# Designing a minibinder against a RadC-like JAB domain

The target is a RadC-like JAB domain-containing protein from Microbacteriaceae.

Target sequence: MVLHSLRASSYEATAGAQHGGMTSLEADELRQIPLDSDAAVQARVEHLIGAACRRQWWMLLLDEAGRQIPLIIPMADYPKTPNGGAAGLLAARVAETVYETGAAQAIFVWERPGGHRVSHLDRSWARALAAACADAGVSVRAQLISHDDGVRWVAPDDLL

Starting minibinder sequence: MLIAVFYIDFETDKSKIITDKDIESIKDNGDGTVTVTDKDGDKVTVEIDIIDGFKVISPYKIDN

Backbone model:
């Protein structure tokens, strides 16, 4: 199942429907559903992103009601490990995006090749970004890993 | 249209964000990209794609 159908030829046939009418019926239904449980968040990330086919960071945004704001921001060119400034730079851009979109919370997805276990590298980035976001006043609803076989939740204990 | 566009170059520590209040113009390039010009004349080209009605806005690398 092609779960990262961005720019991919397997994107739904309606992908050729252009930018006009971008609020499809399915999209309206997805936006109306609050993500008010961890299971709902995981299911949404599995639906939109799914198993890894590249190395890419993703940000999804939720409003005050827990509904997904219809703007997703990917970024592929982040370093293998966070340095002292990299997570801060990213968190600052996240904070401004949250403010400008009227979001209440952000969700981060770390898509990368590999297995379902949280690696040392996964932990270093997830911990650094969570800390930098807390310093910037950003509420992080969840972090997840998109790996070869699906999507895995990153629990607070994983970041110790 | 709500736009929040950012770009981060982690090798040089350069970063930029352009939001609605800073935008001077928006040009649809006709190829799935949009060039945003801010009030200082700086330009950022972004790729916009659609997944299930969600806009996916990713920084497009711009030659110097």
């Amino acid at each position: 199942m092609v779960l990262h159908s961005l720019r991919a030829s397997s994107y739904e046939a309606t992908a050729g429907a252009q930018h006009g009418g971008m609020t499809s019926l399915e999209a309206d239904e997805l936006r109306q559903i609050p993500l008010d449980s961890d299971a709902a968040v995981q299911a949404r990330v599995e639906h939109l992103i799914g198993a890894a086919c590249r190395r890419q960071w993703w940000m999804l945004l939720l409003d005050e009601a827990g509904r997904q704001i219809p703007l997703i921001i990917p970024m592929a060119d982040y370093p293998k490990t966070p340095n002292g400034g990299a997570a801060g730079l990213l968190a600052a851009r996240v904070a401004e995006t949250v403010y400008e979109t009227g979001a209440a919370q952000a969700i981060f997805v770390w898509e990368r090749p590999g297995g379902h276990r949280v690696s040392h590298l996964d932990r270093s980035w997830a911990r650094a970004l969570a800390a930098a976001c807390a310093d910037a006043g950003v509420s992080v609803r969840a972090q997840l890993i998109s790996h070869d076989d699906g999507v895995r939740w990153v629990a607070p204990d994983d970041l110790l | 249209m709500l736009i929040a566009v950012f770009y981060i170059d982690f090798e040089t520590d350069k970063s930029k964000i352009i939001t609605d209040k800073d935008i001077e113009s928006i040009k649809d390039n006709g190829d799935g990209t949009v060039t945003v010009t801010d009030k200082d004349g700086d330009k950022v080209t972004v790729e916009i794609d659609i997944i299930d009605g969600f806009k996916v806005i990713s920084p497009y690398k711009i030659d110097n």

Every structure and binding outcome here is a computed prediction, and none has been checked by experiment.

## The hydrophobic contacts

Step 1 makes two replacements in the binder, L2M and F54W. L2 rests against target T101, while F54, in binder strand 6, lies among target L30, R31, L48, Q68, I69, P70 and I72. Predicted affinity falls relative to the starting design, and the variant has no reliable bound structure. Tryptophan may be too large for a site already closely fitted around phenylalanine, although L2M could also contribute.

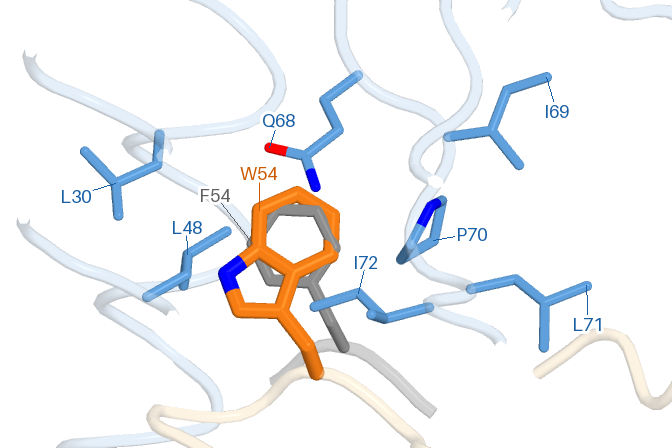
F54W is shown with the old side chain in gray, the new one in orange and target residues, including L30, L48, P70 and I72, in blue. Here and below, any dashes link polar atoms that lie close in one sampled model; the discussion ignores those that don't recur across predictions.

Step 2 tries F6E alone. F6 projects from binder strand 1 onto target W57, I73, L90 and R93. The replacement is predicted to be severely damaging, and no convincing complex emerges. Glutamate could in principle pair with R93, but the rest of this patch is nonpolar. Losing the ring and burying a charge probably cost more than such a pairing could repay.

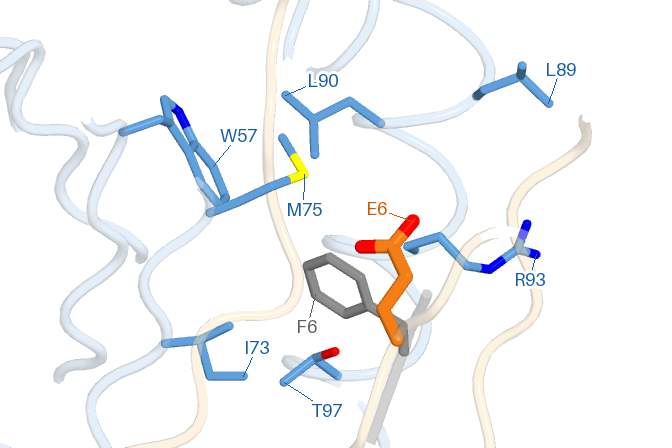
F6E is overlaid on the earlier design's pose, near target W57, I73, L90 and R93.

In step 3, the replacement is I8Y, further along the same strand, where isoleucine touches L89, L90 and R93 of a target helix. Computed binding goes down sharply, and the binder's placement becomes uncertain. A likely reading is that the space against these leucines suits a compact aliphatic group better than a long ring ending in a hydroxyl.

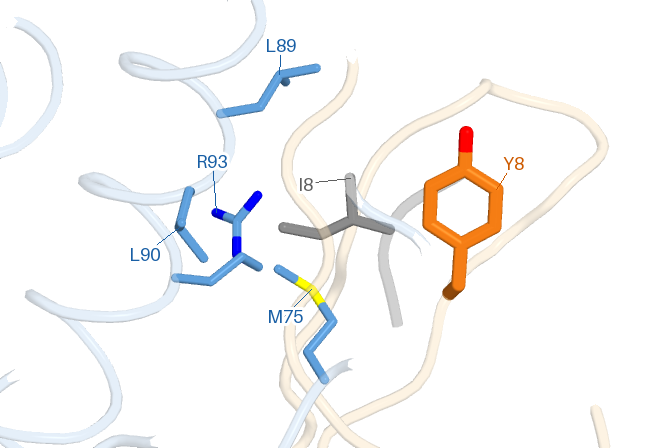
I8Y is laid onto the earlier pose beside target M75, L89, L90 and R93.

Step 4 combines F10L and I48P. Binder F10 reaches from a loop to target M75, D77, Y78, P79 and A86, whereas I48, in binder strand 5, has no lasting contact with the target. Predicted affinity falls steeply, with no dependable binding mode. Either replacement could be responsible: leucine offers less surface than phenylalanine, and proline lacks the backbone NH that a strand uses to pair with its neighbor.

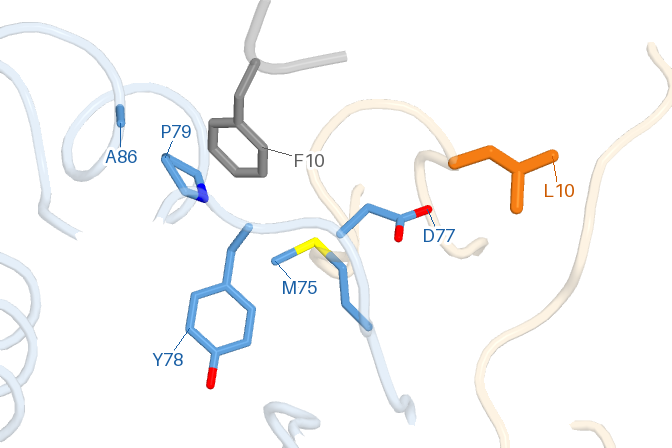
F10L is superposed on the earlier pose, with target M75, D77, Y78, P79 and A86.

## Strand 5 and the surrounding loops

Step 5 introduces I51K in binder strand 5, where isoleucine only grazes target L48. This replacement is predicted to be advantageous, and the variant becomes the best design so far. K51 now lies properly against L48. Elsewhere, binder F6 gains contact with target M59, and binder F10 with target L89. Lysine's long hydrocarbon stem can cover a leucine while its charged tip stays in water, which may explain the gain.

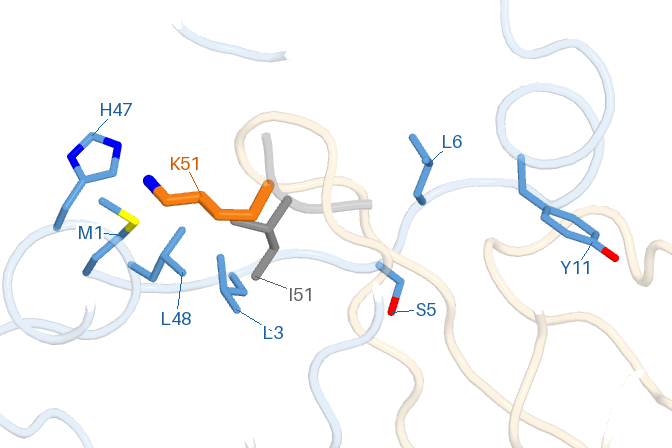
I51K appears with nearby target residues, including L6, Y11, H47 and L48.

Step 6 adds M1Q and F10M to this design. Binder M1 has no persistent target contact, and F10 now touches target M75, Y78, P79, A86 and L89. Down goes computed binding, by a wide margin, and the model cannot place the binder with confidence. F10M is the likelier cause, since flexible methionine cannot reproduce a flat, rigid ring, but the pair does not isolate it.

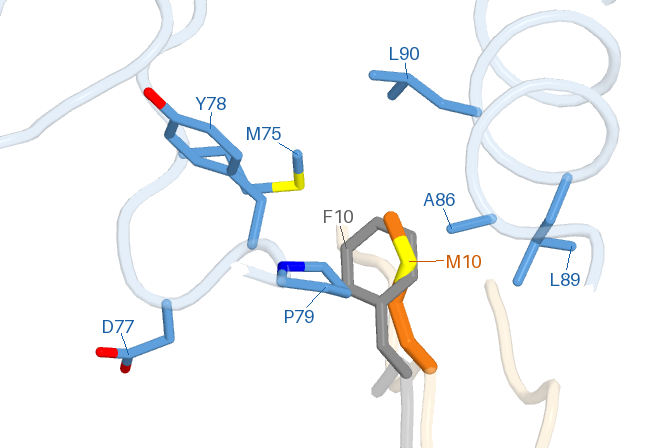
F10M is shown among target M75, Y78, P79, A86 and L89.

Step 7 changes only that loop position, with F10H, so the same contacts from target M75 to L89 are at stake. The result is a large fall in predicted affinity, again without a trustworthy complex. Histidine keeps a ring, but a smaller and more polar one. Taken with the leucine and methionine variants, this suggests that the site needs both the size and the nonpolar face of phenylalanine.

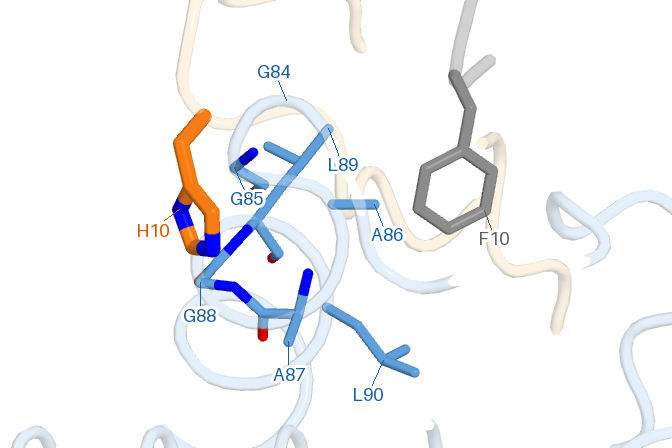
F10H is overlaid on the earlier pose, with target residues G84 through L90.

Step 8 pairs S15W with F54K. S15, in binder strand 2, touches and hydrogen-bonds to target R93, and F54 occupies its site between target L30, L48, P70 and I72. The combination is predicted to be highly damaging and yields no well-defined bound structure. Tryptophan removes the serine hydroxyl and adds considerable bulk, while lysine brings charge to a mostly hydrophobic site beside target R31. Either could be enough.

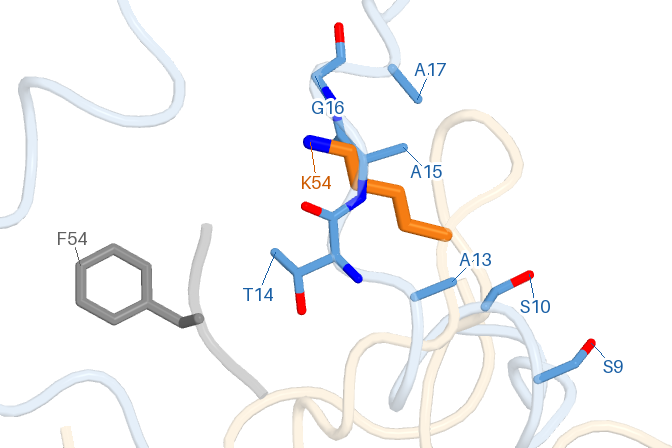
F54K is laid onto the earlier pose, with target S9, S10 and A13 through A17.

## The strand pairing and its flanks

Step 9 makes K55L and Y60K, both in binder strand 6. K55 touches target Y11 and forms backbone hydrogen bonds with target P70 and I72, while Y60 has no stable contact. Predicted affinity rises substantially, making this the best design so far.

L55 keeps the backbone bonds but leaves Y11, and K60 stays off the target. The binder also shifts: its F10 reaches target D77 and its P59 meets target I73, while its F6 loses target W57, M59 and L90. Leucine may suit the nonpolar surroundings of the paired strands better than lysine. However, the contacts do not explain so large a gain, and neither replacement can claim it alone.

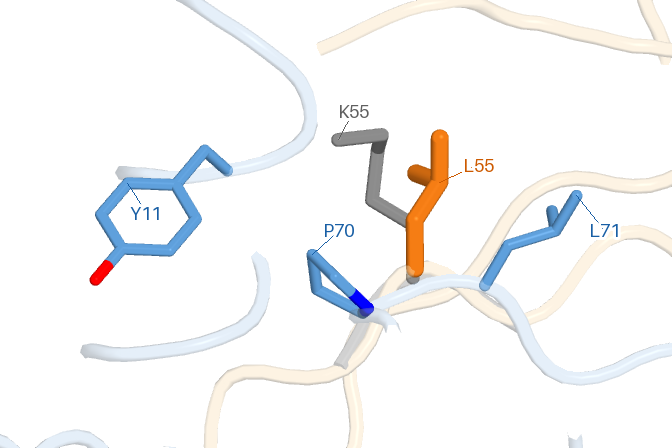
K55L is shown beside target Y11, P70 and L71.

Step 10 tests S15D with I50F. Binder S15 hydrogen-bonds to target R93, and I50, in strand 5, lies against target S10 and Y11. Computed binding goes far down. D15 does form a salt bridge with R93, but F50 leaves S10 and Y11 and merely brushes target R7. Binder F6 picks up target W57, M59 and M75, while binder I57 loses its backbone bond to target I72. The lost packing at position 50 may matter, or aspartate may fit poorly despite its partner. A new salt bridge does not guarantee better predicted binding.

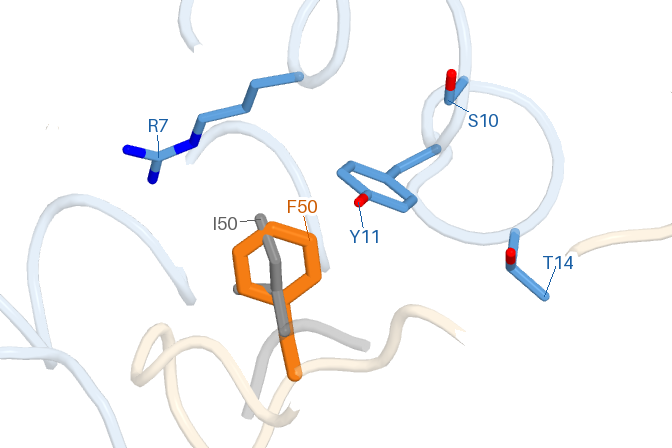
I50F is drawn with target R7, S10, Y11 and T14.

In step 11, the replacements are D52A and F54L. D52, in the binder loop before strand 6, hydrogen-bonds to target H47 and touches L48, and F54 fills the adjoining site. Together they are predicted to be very damaging. A52 loses the hydrogen bond and only skims the surface. L54 keeps target R31, L48, P70 and I72 but no longer reaches L30, Q68 or I69. Both side chains shrink, probably leaving this region underfilled, and new contacts from binder I23 and V56 do not compensate.

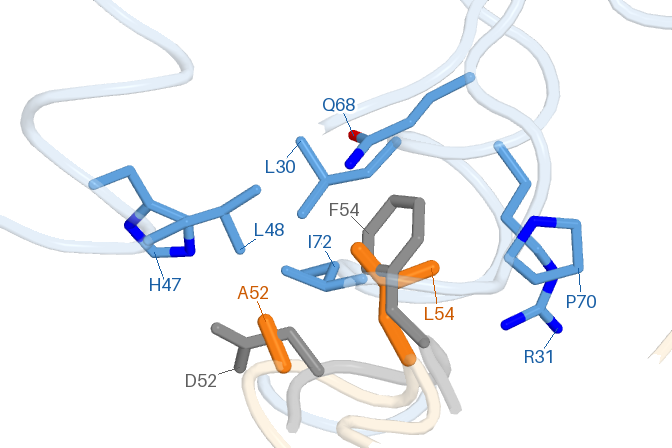
F54L and D52A are shown near target L30, R31, H47, L48, P70 and I72.

Step 12 brings together F10P and D52F. Binder F10 covers target M75, D77, Y78, P79 and A86, and binder D52 supplies the bond to target H47. Predicted affinity falls heavily, and no credible complex is found. Proline removes the aromatic ring and constrains its loop, while phenylalanine cannot replace aspartate's hydrogen bond. This fits the earlier results at both positions, without showing which loss matters more.

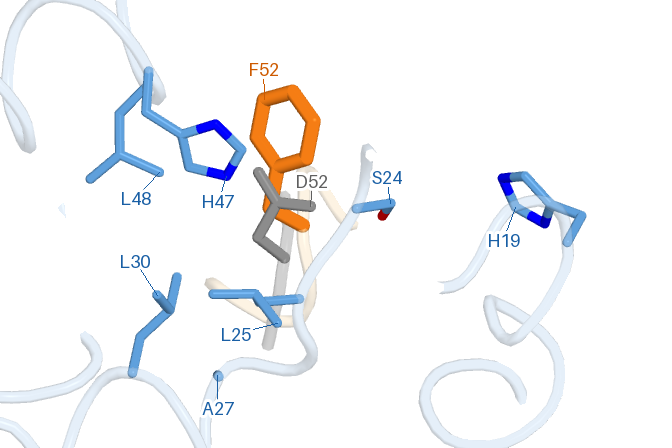
D52F is pictured with target A27, L30, H47 and L48.

Step 13 makes D49N and I57Y. D49, in binder strand 5, lightly contacts target T14. I57, in strand 6, rests on target L71 and makes a backbone hydrogen bond with I72. Computed binding goes down. N49 has no regular contact, and Y57 retains L71 but loses the backbone bond. As the binder shifts, its F6 regains target W57 and L90, while its F10 and P59 lose target D77 and I73. Tyrosine's bulk may disturb the end of the strand pairing, though D49N could share the blame.

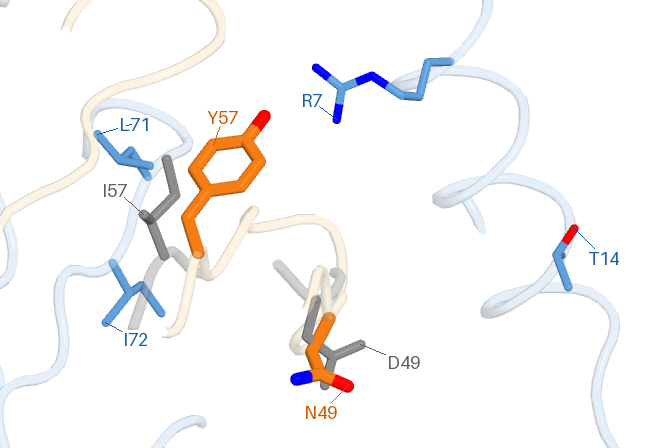
I57Y and D49N appear with target R7, T14, L71 and I72.

## The binder's N-terminal strands

Step 14 combines A4L and D13N. A4, in binder strand 1, is only just within reach of target L71, I73 and T97, and D13, in strand 2, touches target L89. The pair is predicted to be advantageous and becomes the best design so far.

L4 now sits against T97, and N13 keeps L89. The binder repositions, restoring its F6 to target W57, M59 and L90, while its F10 loses target D77 and its I57 loses both L71 and the bond to I72. That bond is therefore not essential to a predicted gain. Leucine plausibly fills space that alanine left empty, and neutral asparagine may be easier to hold against a leucine than aspartate. Their contributions cannot be separated.

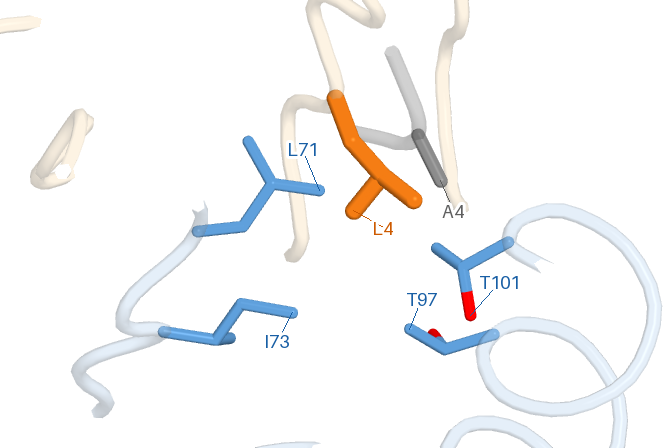
A4L is shown with target L71, I73, T97 and T101.

Step 15 tries I3L and V46A. Binder I3, in the N-terminal loop, makes glancing contact with target L3, and binder V46, in strand 5, has no consistent target contact. Predicted affinity falls. Neither new residue holds onto the target. Binder I57 recovers its contacts, but binder F6, I8 and L55 lose target L90, M75 and L71, respectively. The effect is probably indirect, perhaps because removing β-branched side chains alters the binder's own packing.

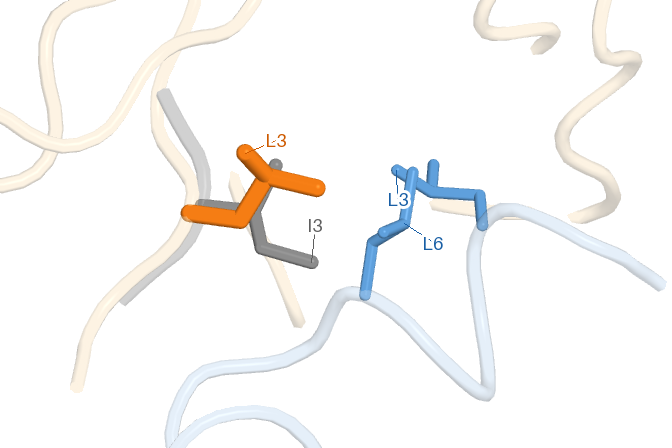
I3L in the binder is drawn next to target L3 and L6.

Step 16 makes the single replacement I17R in binder strand 2, where isoleucine lies against E96 and E100 of the target helix. It is predicted to be strongly damaging. R17 forms salt bridges with both glutamates, yet the binder shifts. Its F6 loses target W57 and M59, and its I8 loses M75, although its V56 and I57 gain contact with target I72. Exposed salt bridges often contribute little, and these seem to come at the expense of more valuable hydrophobic packing.

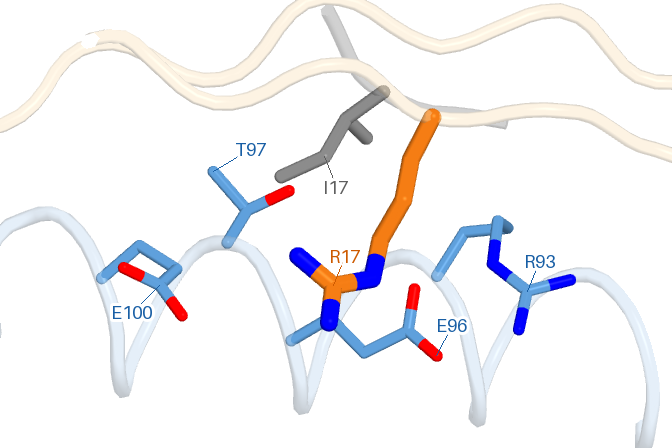
I17R is shown with target R93, E96, T97 and E100.

## The complete interface

The best design overall is the one from step 14, carrying A4L, D13N, I51K, K55L and Y60K. Its predicted affinity is far above that of the starting design, and its interface is modelled with confidence.

Final sequence: MLILVFYIDFETNKSKIITDKDIESIKDNGDGTVTVTDKDGDKVTVEIDIKDGFLVISPKKIDN

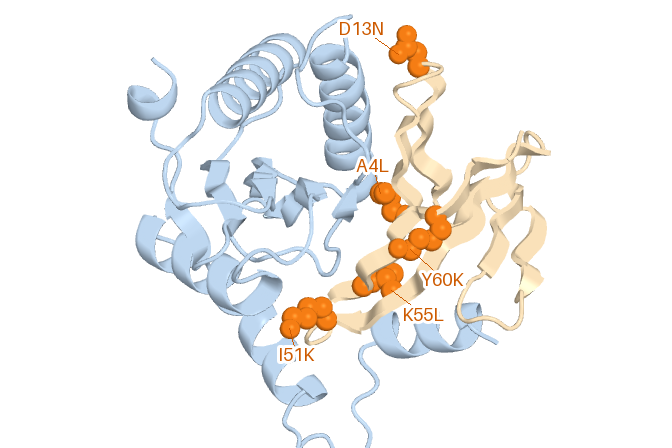
The whole final complex is shown with the target in pale blue, the binder in pale orange and side chains that differ from the start as orange spheres.

## What this target wants

The predictions favor a closely fitted hydrophobic surface built from binder F6, I8 and F10, covering the target from W57 and M75 to L89, L90 and R93. Single replacements support large nonpolar rings at positions 6 and 10 and a compact aliphatic side chain at 8. On the other flank, they favor F54 between target L30, L48 and I72, with D52 bonding to target H47, although these two positions were only changed alongside others.

Binder strand 6 is best kept paired through the backbone of position 55 with target P70 and I72. Around this core, the predictions favor lysine at 51 against target L48, isoleucine at 17 against E96 and E100, and, less certainly, serine at 15 beside R93. Leucines at 4 and 55, N13 and K60 are supported only as members of their pairs.

The predictions argue against charge at position 6, extra bulk at 8, smaller or more polar residues at 10, and salt bridges gained at the cost of hydrophobic packing.